Our target is a bacterial cellulose-binding Sde182 nucleoside hydrolase-like domain-containing protein.

Target sequence: MLIALFTTNGFAHAQNLPNETRPRIVITADPELDDNNSLIRFLLYSSDVEIEGLIYASSAFHWKGDSKRTKWFVPGREYTRFGLNLCPCESWRWGEDEHFIHDAVYTYANVYANLKIHNFNYPAPDVLRGKIRIGNIEFDGDISKDSPGSDLIKTLILDDKQGQLFITAWGAKAL

Starting binder: SRIRVVVMAGSKDAAFDFLLQIARELAEDNPSVEIESEDDDVIELKIGDDITVEFTYNEDGPPPGEVELHVR

Predicted structure:
Amino acid sequence: MLIALFTTNGFAHAQNLPNETRPRIVITADPELDDNNSLIRFLLYSSDVEIEGLIYASSAFHWKGDSKRTKWFVPGREYTRFGLNLCPCESWRWGEDEHFIHDAVYTYANVYANLKIHNFNYPAPDVLRGKIRIGNIEFDGDISKDSPGSDLIKTLILDDKQGQLFITAWGAKAL
Amino acid sequence: SRIRVVVMAGSKDAAFDFLLQIARELAEDNPSVEIESEDDDVIELKIGDDITVEFTYNEDGPPPGEVELHVR
């Protein structure tokens, strides 16, 4: 059950799979995924899978803005908060210092020594950090441009590695 | 062919946007790309003479839904 890969039962079950079915996982996420610490909980099962990427992604509901502080407005979108239409706006529901993937890896690093004692398959924190990529986060789930995130995914799709690649698009409607 | 890649998304629209971005980028990287759809839920890319990538959206898969990618 593919949804089972995102529950504790599914990942525990995956530990018993034959080698050729060992899952490879890419997480793509906007800030909504980090509600209730979902990413750190997933990382606590990282001994059961091979994490191939951790990608910042945007959506119509979450985007970070660009370095030029461009204000955008997309007709027909809902930008109302507190009864006010708040766009054109530089960002939407993405804080300026919100580095939720880096924060989750940092939290994982604080417990890694204990995890490694129990299972040698837990990846080193530096390995996880090296798999973080920035997707198209500047505006509105913009899928029109290549990004370091989409470039990684293209490489993974076409590689010769055995096993299936699972790519999650949690929280983002525009993945 | 074997299922190579599964994309799990919160909705069909999100899965489709993800698929469109990746399919477009693969086509741009490879000058001999043909896009072909066998029905409403399947997109097939032929990249040069040697590689076929097939995207299948499976509405009957685990909720929310999944896109399957087959590389041949």

Every structure here is computed, and every effect on binding is a model's judgment of the interface rather than a measurement.

## Round 1: R4K

The way I see it, R4K is a predicted gain for binding. The binder's loop arginine makes only a backbone hydrogen bond to target L165. Lysine keeps that, adds hydrogen bonds to the backbone of target I157 and D159, and forms a salt bridge with D159. Its compact charged tip probably fits this site better. We keep it.

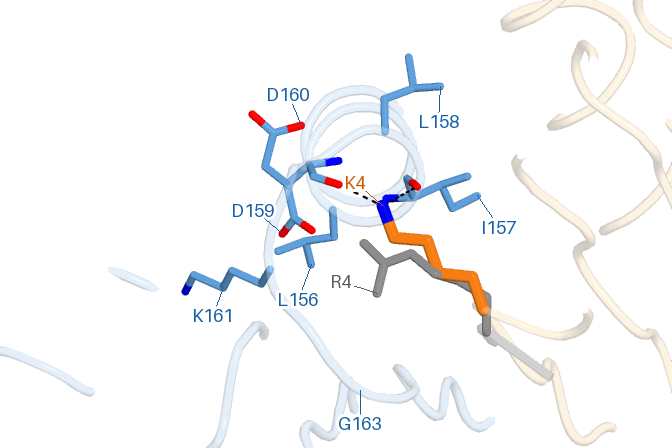
R4K near target I157 and D159, with the old side chain gray, the new one orange and target residues blue. These views use one predicted model apiece and draw its polar contacts as dashes; a bond that most other predictions lack is treated as absent in the text.

## Round 2: Q21E and I22L

Q21E with I22L is worth a look, because it sharply impairs predicted binding. In the best design so far, these first-helix residues touch target I143, I153 and L175. Afterward the model cannot place the binder reliably, so we have no new contacts to read and cannot split the blame.

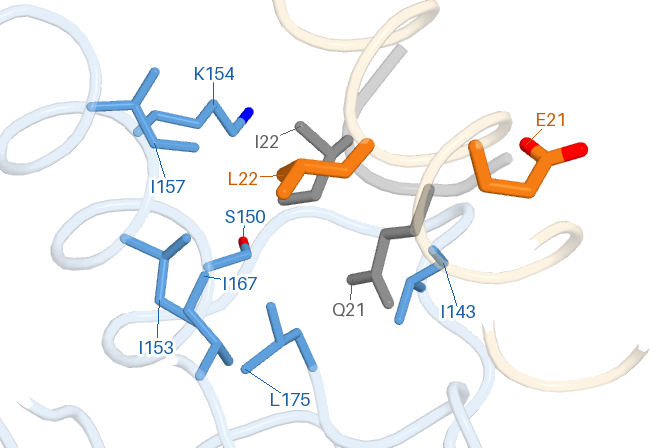
Q21E and I22L near target I143, I153 and L175.

## Round 3: M8I, P64A and V71Q

M8I, P64A and V71Q in the binder together strengthen modelled binding. Position 8, on the first strand, keeps its backbone bonds to target I167 and A169 but stops packing against F166 and W170. The other two, on the second helix, make no consistent target contact. Isoleucine suits strands, but the contacts don't explain the gain. All three go forward.

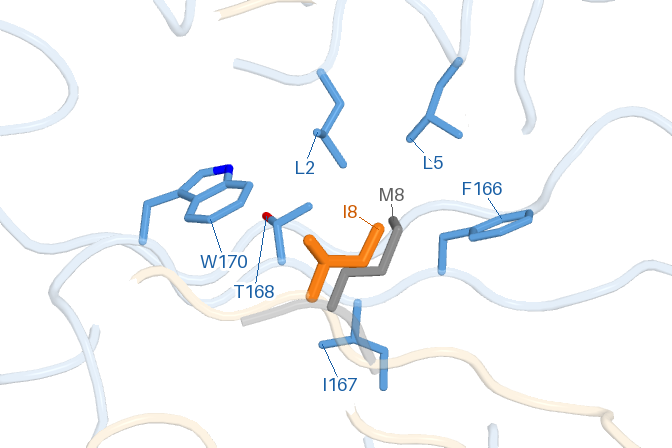
M8I near target F166, I167 and W170.

## Round 4: E28R

Given E28R, the model expects much weaker binding. On the first helix, glutamate sits near the like charge of target D146. Arginine turns that into a salt bridge but lies near the target's positive K154, and binder R24 loses hold of target I143 and S144. The new pairing apparently costs more than it brings.

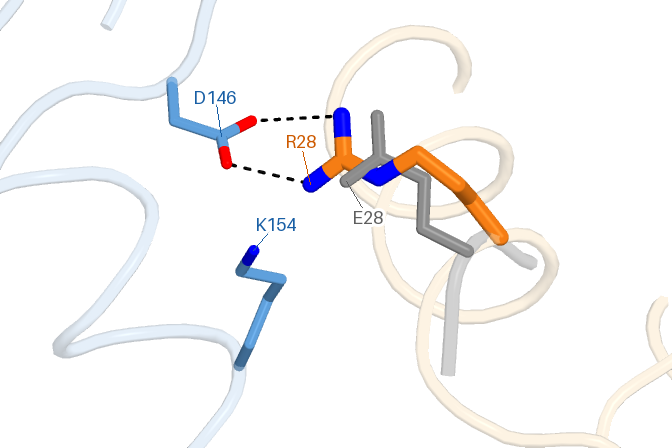
E28R beside target D146 and K154.

## Round 5: I22L, E25S and D29S

As I read it, I22L, E25S and D29S make a large predicted loss. Leucine trades target L175 for I157. Both serines hydrogen-bond to target K154, but position 25 gives up its salt bridge there, its packing and its bond to S150. Shortening this central helix residue may hurt, though the swaps aren't separated.

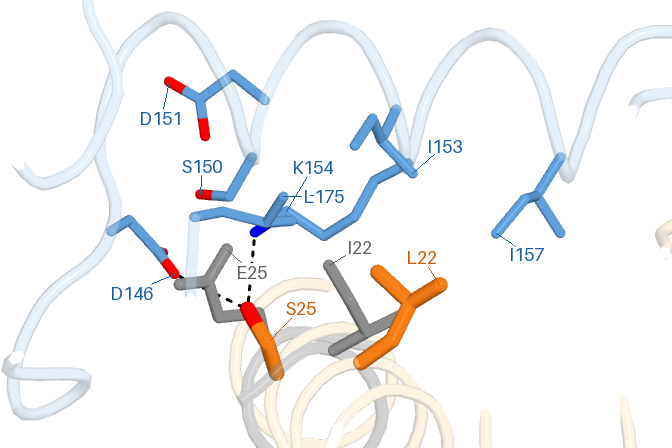
E25S and I22L near target S150, I153 and K154.

## Round 6: Q21E

Q21E alone deserves a look, because it lowers predicted binding. Glutamate still touches target I143, but loses the packing on L175 and the hydrogen bonds to the K145 and L175 backbone. Unlike glutamine, its charged side chain cannot donate a hydrogen bond, a likely reason.

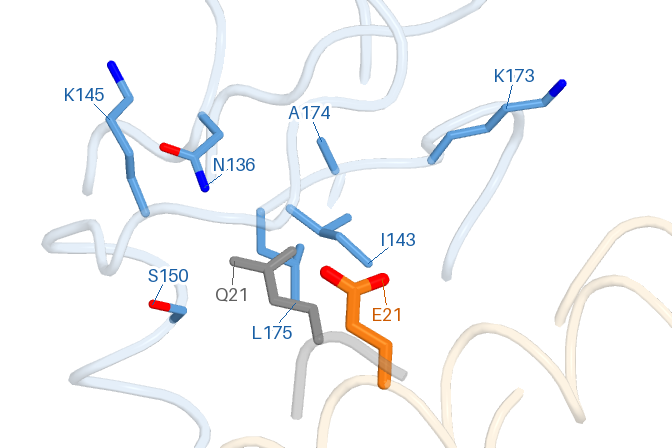
Q21E near target I143, K145 and L175.

## Round 7: P62G

P62G, in a binder loop, weakens computed binding. Proline only grazes target W170 and glycine makes no lasting contact, while binder V67 also leaves W170. Perhaps proline's stiffness helps position the second helix.

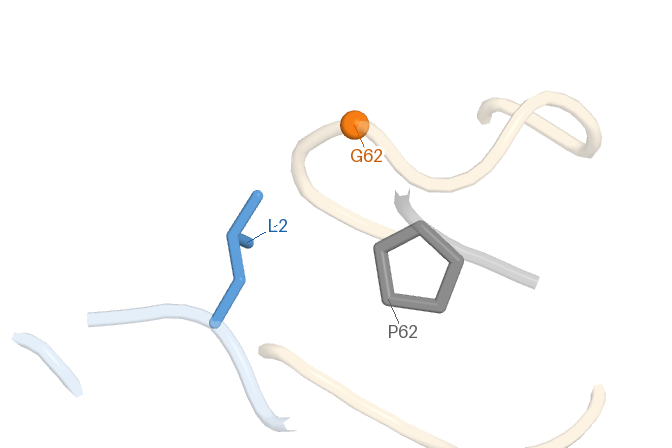
P62G near target L2, with the old binder laid onto the new pose.

## Round 8: I47V

With I47V, the model expects improved binding. On the third strand, isoleucine brushes target I157 and L158, and valine only L158. The binder shifts: its L26 gains target I157, and its F18 trades target I153 and I167 for K173. The benefit may be indirect, through repacking. Valine stays.

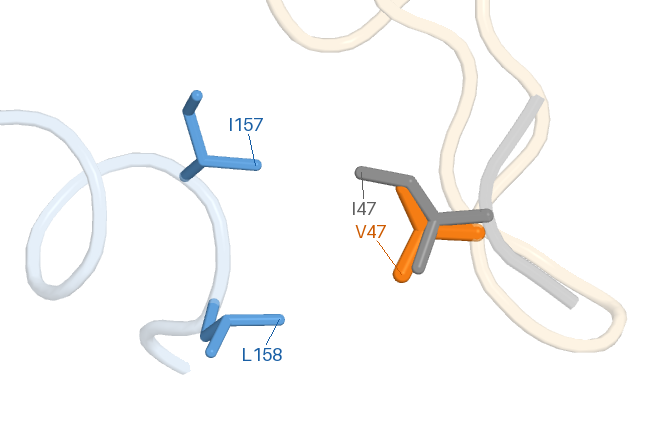
I47V beside target I157 and L158.

## Round 9: I22N and R24M

To my eye, I22N with R24M is a heavy loss for predicted binding, and no dependable placement emerges. Asparagine puts a polar group where isoleucine meets the target's hydrophobic I153 and L175. Methionine cannot supply arginine's hydrogen bond to the target I143 backbone. Either could contribute.

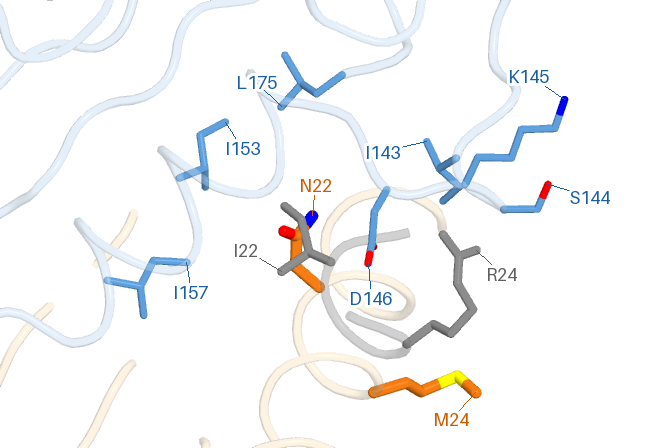
I22N and R24M near target I143, I153 and L175.

## Round 10: E28R

E28R merits another look on the updated binder, where it again greatly impairs predicted binding. The salt bridge to target D146 returns, as does the unfavorable closeness to K154. This time binder I3 and K4 lose hydrogen bonds to target Q164, I157 and D159, suggesting that the whole binder sits differently.

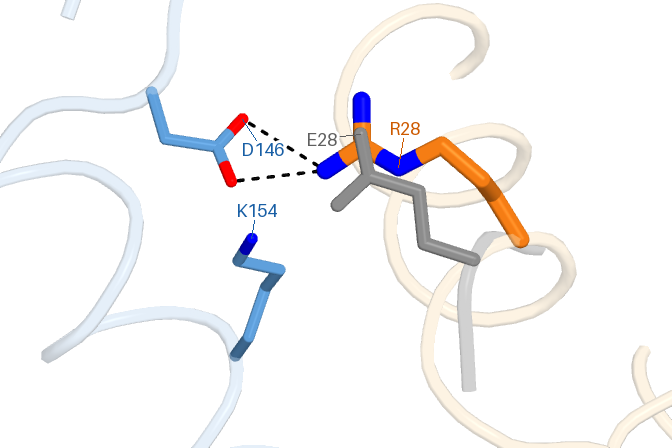
E28R with target D146 and K154.

## Round 11: G48D

G48D, in a binder loop, markedly weakens modelled binding. Neither residue holds a target contact, yet binder I3 and K4 lose those same hydrogen bonds. Glycine may allow a turn that aspartate strains.

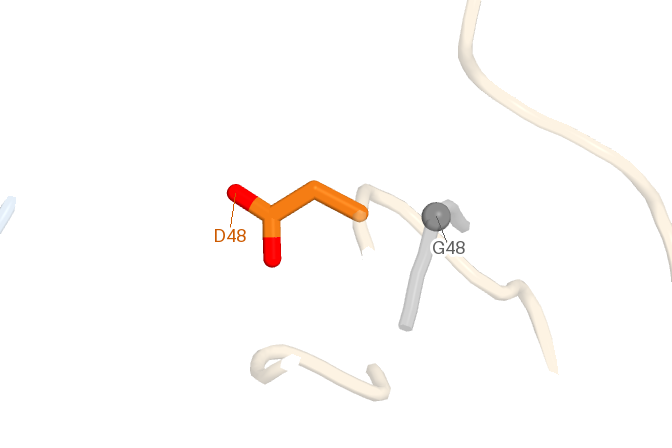
G48D, with no target residue close enough to draw.

## Round 12: L20R and P31I

Given L20R and P31I, the model expects better binding. Helix position 20 packs against target I143 as either residue. At loop position 31, isoleucine reaches target L158, where proline had no regular contact. That hydrophobic addition is a plausible cause, though untested alone. Both carry forward.

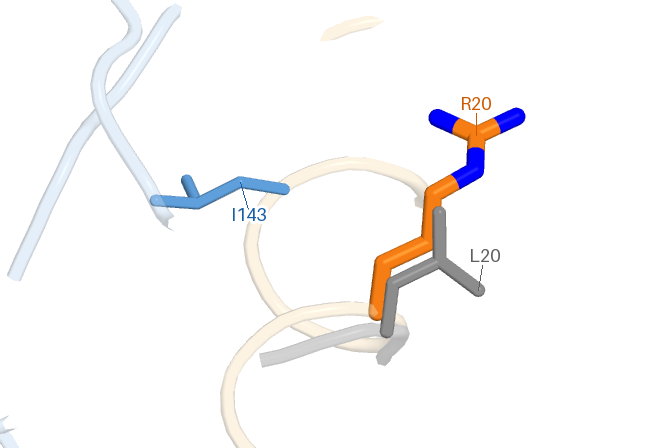
L20R beside target I143.

## Round 13: E25N and V47Y

The way I see it, E25N with V47Y is a major predicted loss. Asparagine removes a negative charge near target D146 and D151, keeps the S150 bond and adds one to K154, all seemingly helpful. Tyrosine, however, loses valine's light touch on target I157 and L158, and binder I3 and R20 lose contacts too. Its bulk might disturb the fold, but either swap could be responsible.

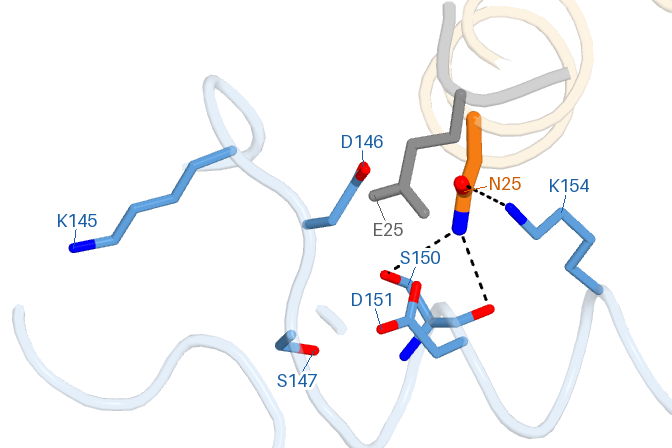
E25N among target D146, S150, D151 and K154.

## Round 14: I3P and D29S

I3P with D29S is worth a look, because it improves predicted binding. Proline preserves the loop's backbone bond to target Q164, and binder R2 now packs there too. Serine replaces a salt bridge to target K154 with a hydrogen bond. Proline may steady the loop, or less negative charge may suit this face. We keep both.

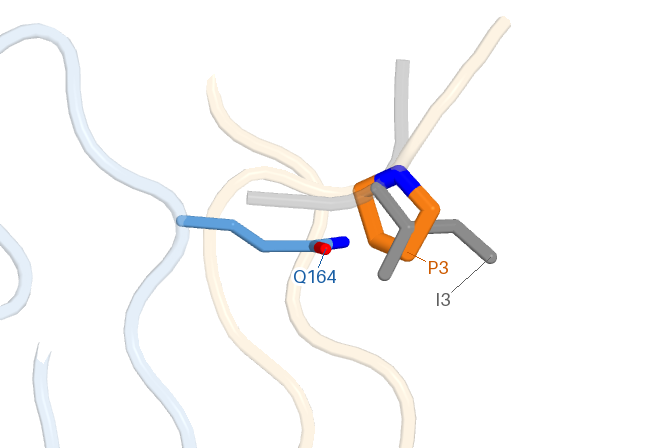
I3P beside target Q164.

## Round 15: Q21M and R24E

Q21M and R24E in the binder's first helix weaken computed binding. Methionine packs on target S150 and L175 but loses I143 and the bond to the L175 backbone. Glutamate drops arginine's bond to the target I143 backbone and its packing on S144. Both swaps remove hydrogen-bond donors, which may explain it.

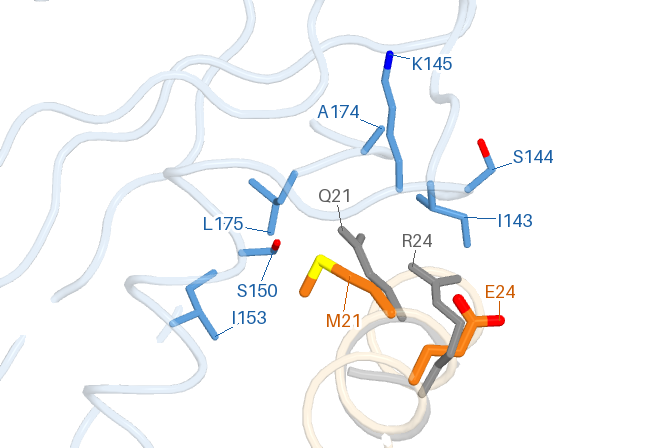
Q21M and R24E near target I143, S144 and L175.

## Round 16: I8Q and E66G

Given I8Q and E66G, the model expects essentially unaltered binding. Glutamine retains the strand's backbone bonds and adds packing and a hydrogen bond with target T168. Position 66, on the second helix, has no stable contact either way. Backbone pairing seems to be the main job at position 8. Neither swap is kept.

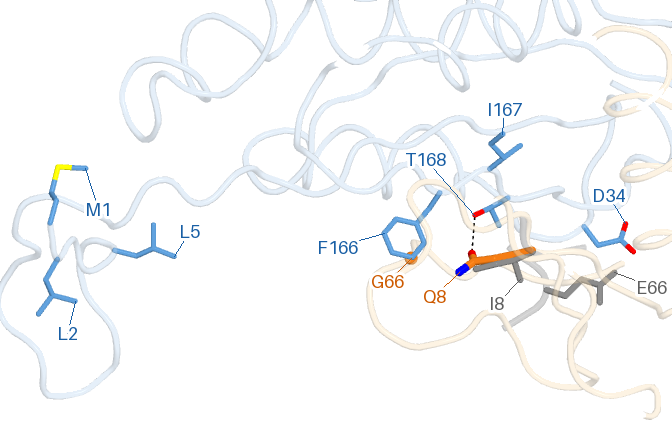
I8Q and E66G, with target F166, I167 and T168.

## Round 17: R24Q and E68D

To me, R24Q with E68D is a non-event for predicted binding. Glutamine only skims target I143, losing arginine's hydrogen bond and S144 contact, while binder E25 gains packing on target S150 and K154. Position 68 has no steady contact. Arginine's bond therefore looks dispensable here, but we keep neither swap.

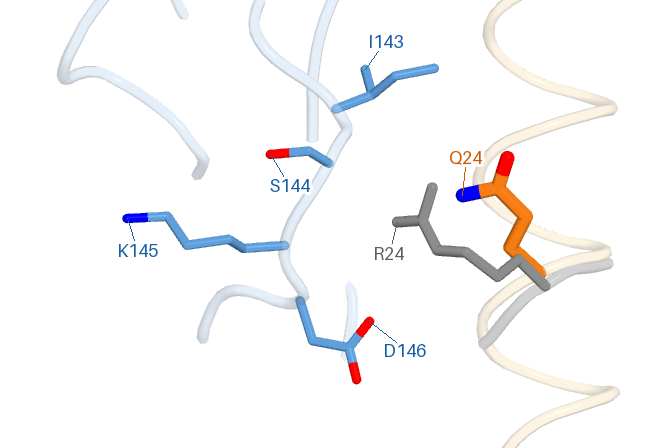
R24Q near target I143 and S144.

## What the target wants

The best design overall comes from round 14 and carries I3P, R4K, M8I, L20R, D29S, P31I, I47V, P64A and V71Q. Its interface is confidently modelled, and its predicted binding is far better than at the start.

Final binder: SRPKVVVIAGSKDAAFDFLRQIARELAESNISVEIESEDDDVIELKVGDDITVEFTYNEDGPPAGEVELHQR

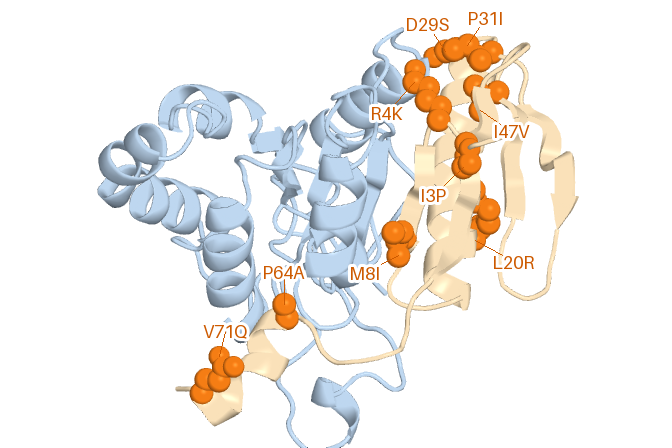
The final complex, with the target pale blue, the binder pale orange and side chains that differ from the start as orange spheres.

The predictions favor a binder whose positions 4, 6 and 8 pair through their backbone with target L165, I167 and A169, with valines at 5 to 7 packing alongside. Lysine at binder position 4 adds a grip on target D159.

On the binder's first helix, they favor hydrophobic F18, I22 and L26 against target L175, I153 and L158, with binder I31 extending that surface. Position 21 does best as glutamine, which both packs and donates a hydrogen bond. Glutamate at 25 and a small polar residue at 29 suit the area around target S150 and K154, while position 24 tolerates glutamine. Behind the interface, the favored binder residues are V47, G48 and P62.

The predictions argue against glutamate at binder position 21 and arginine at 28, despite its tempting salt bridge. Treat swaps at 22 and 25 cautiously too: every design containing one fares much worse in the model, though always alongside other changes.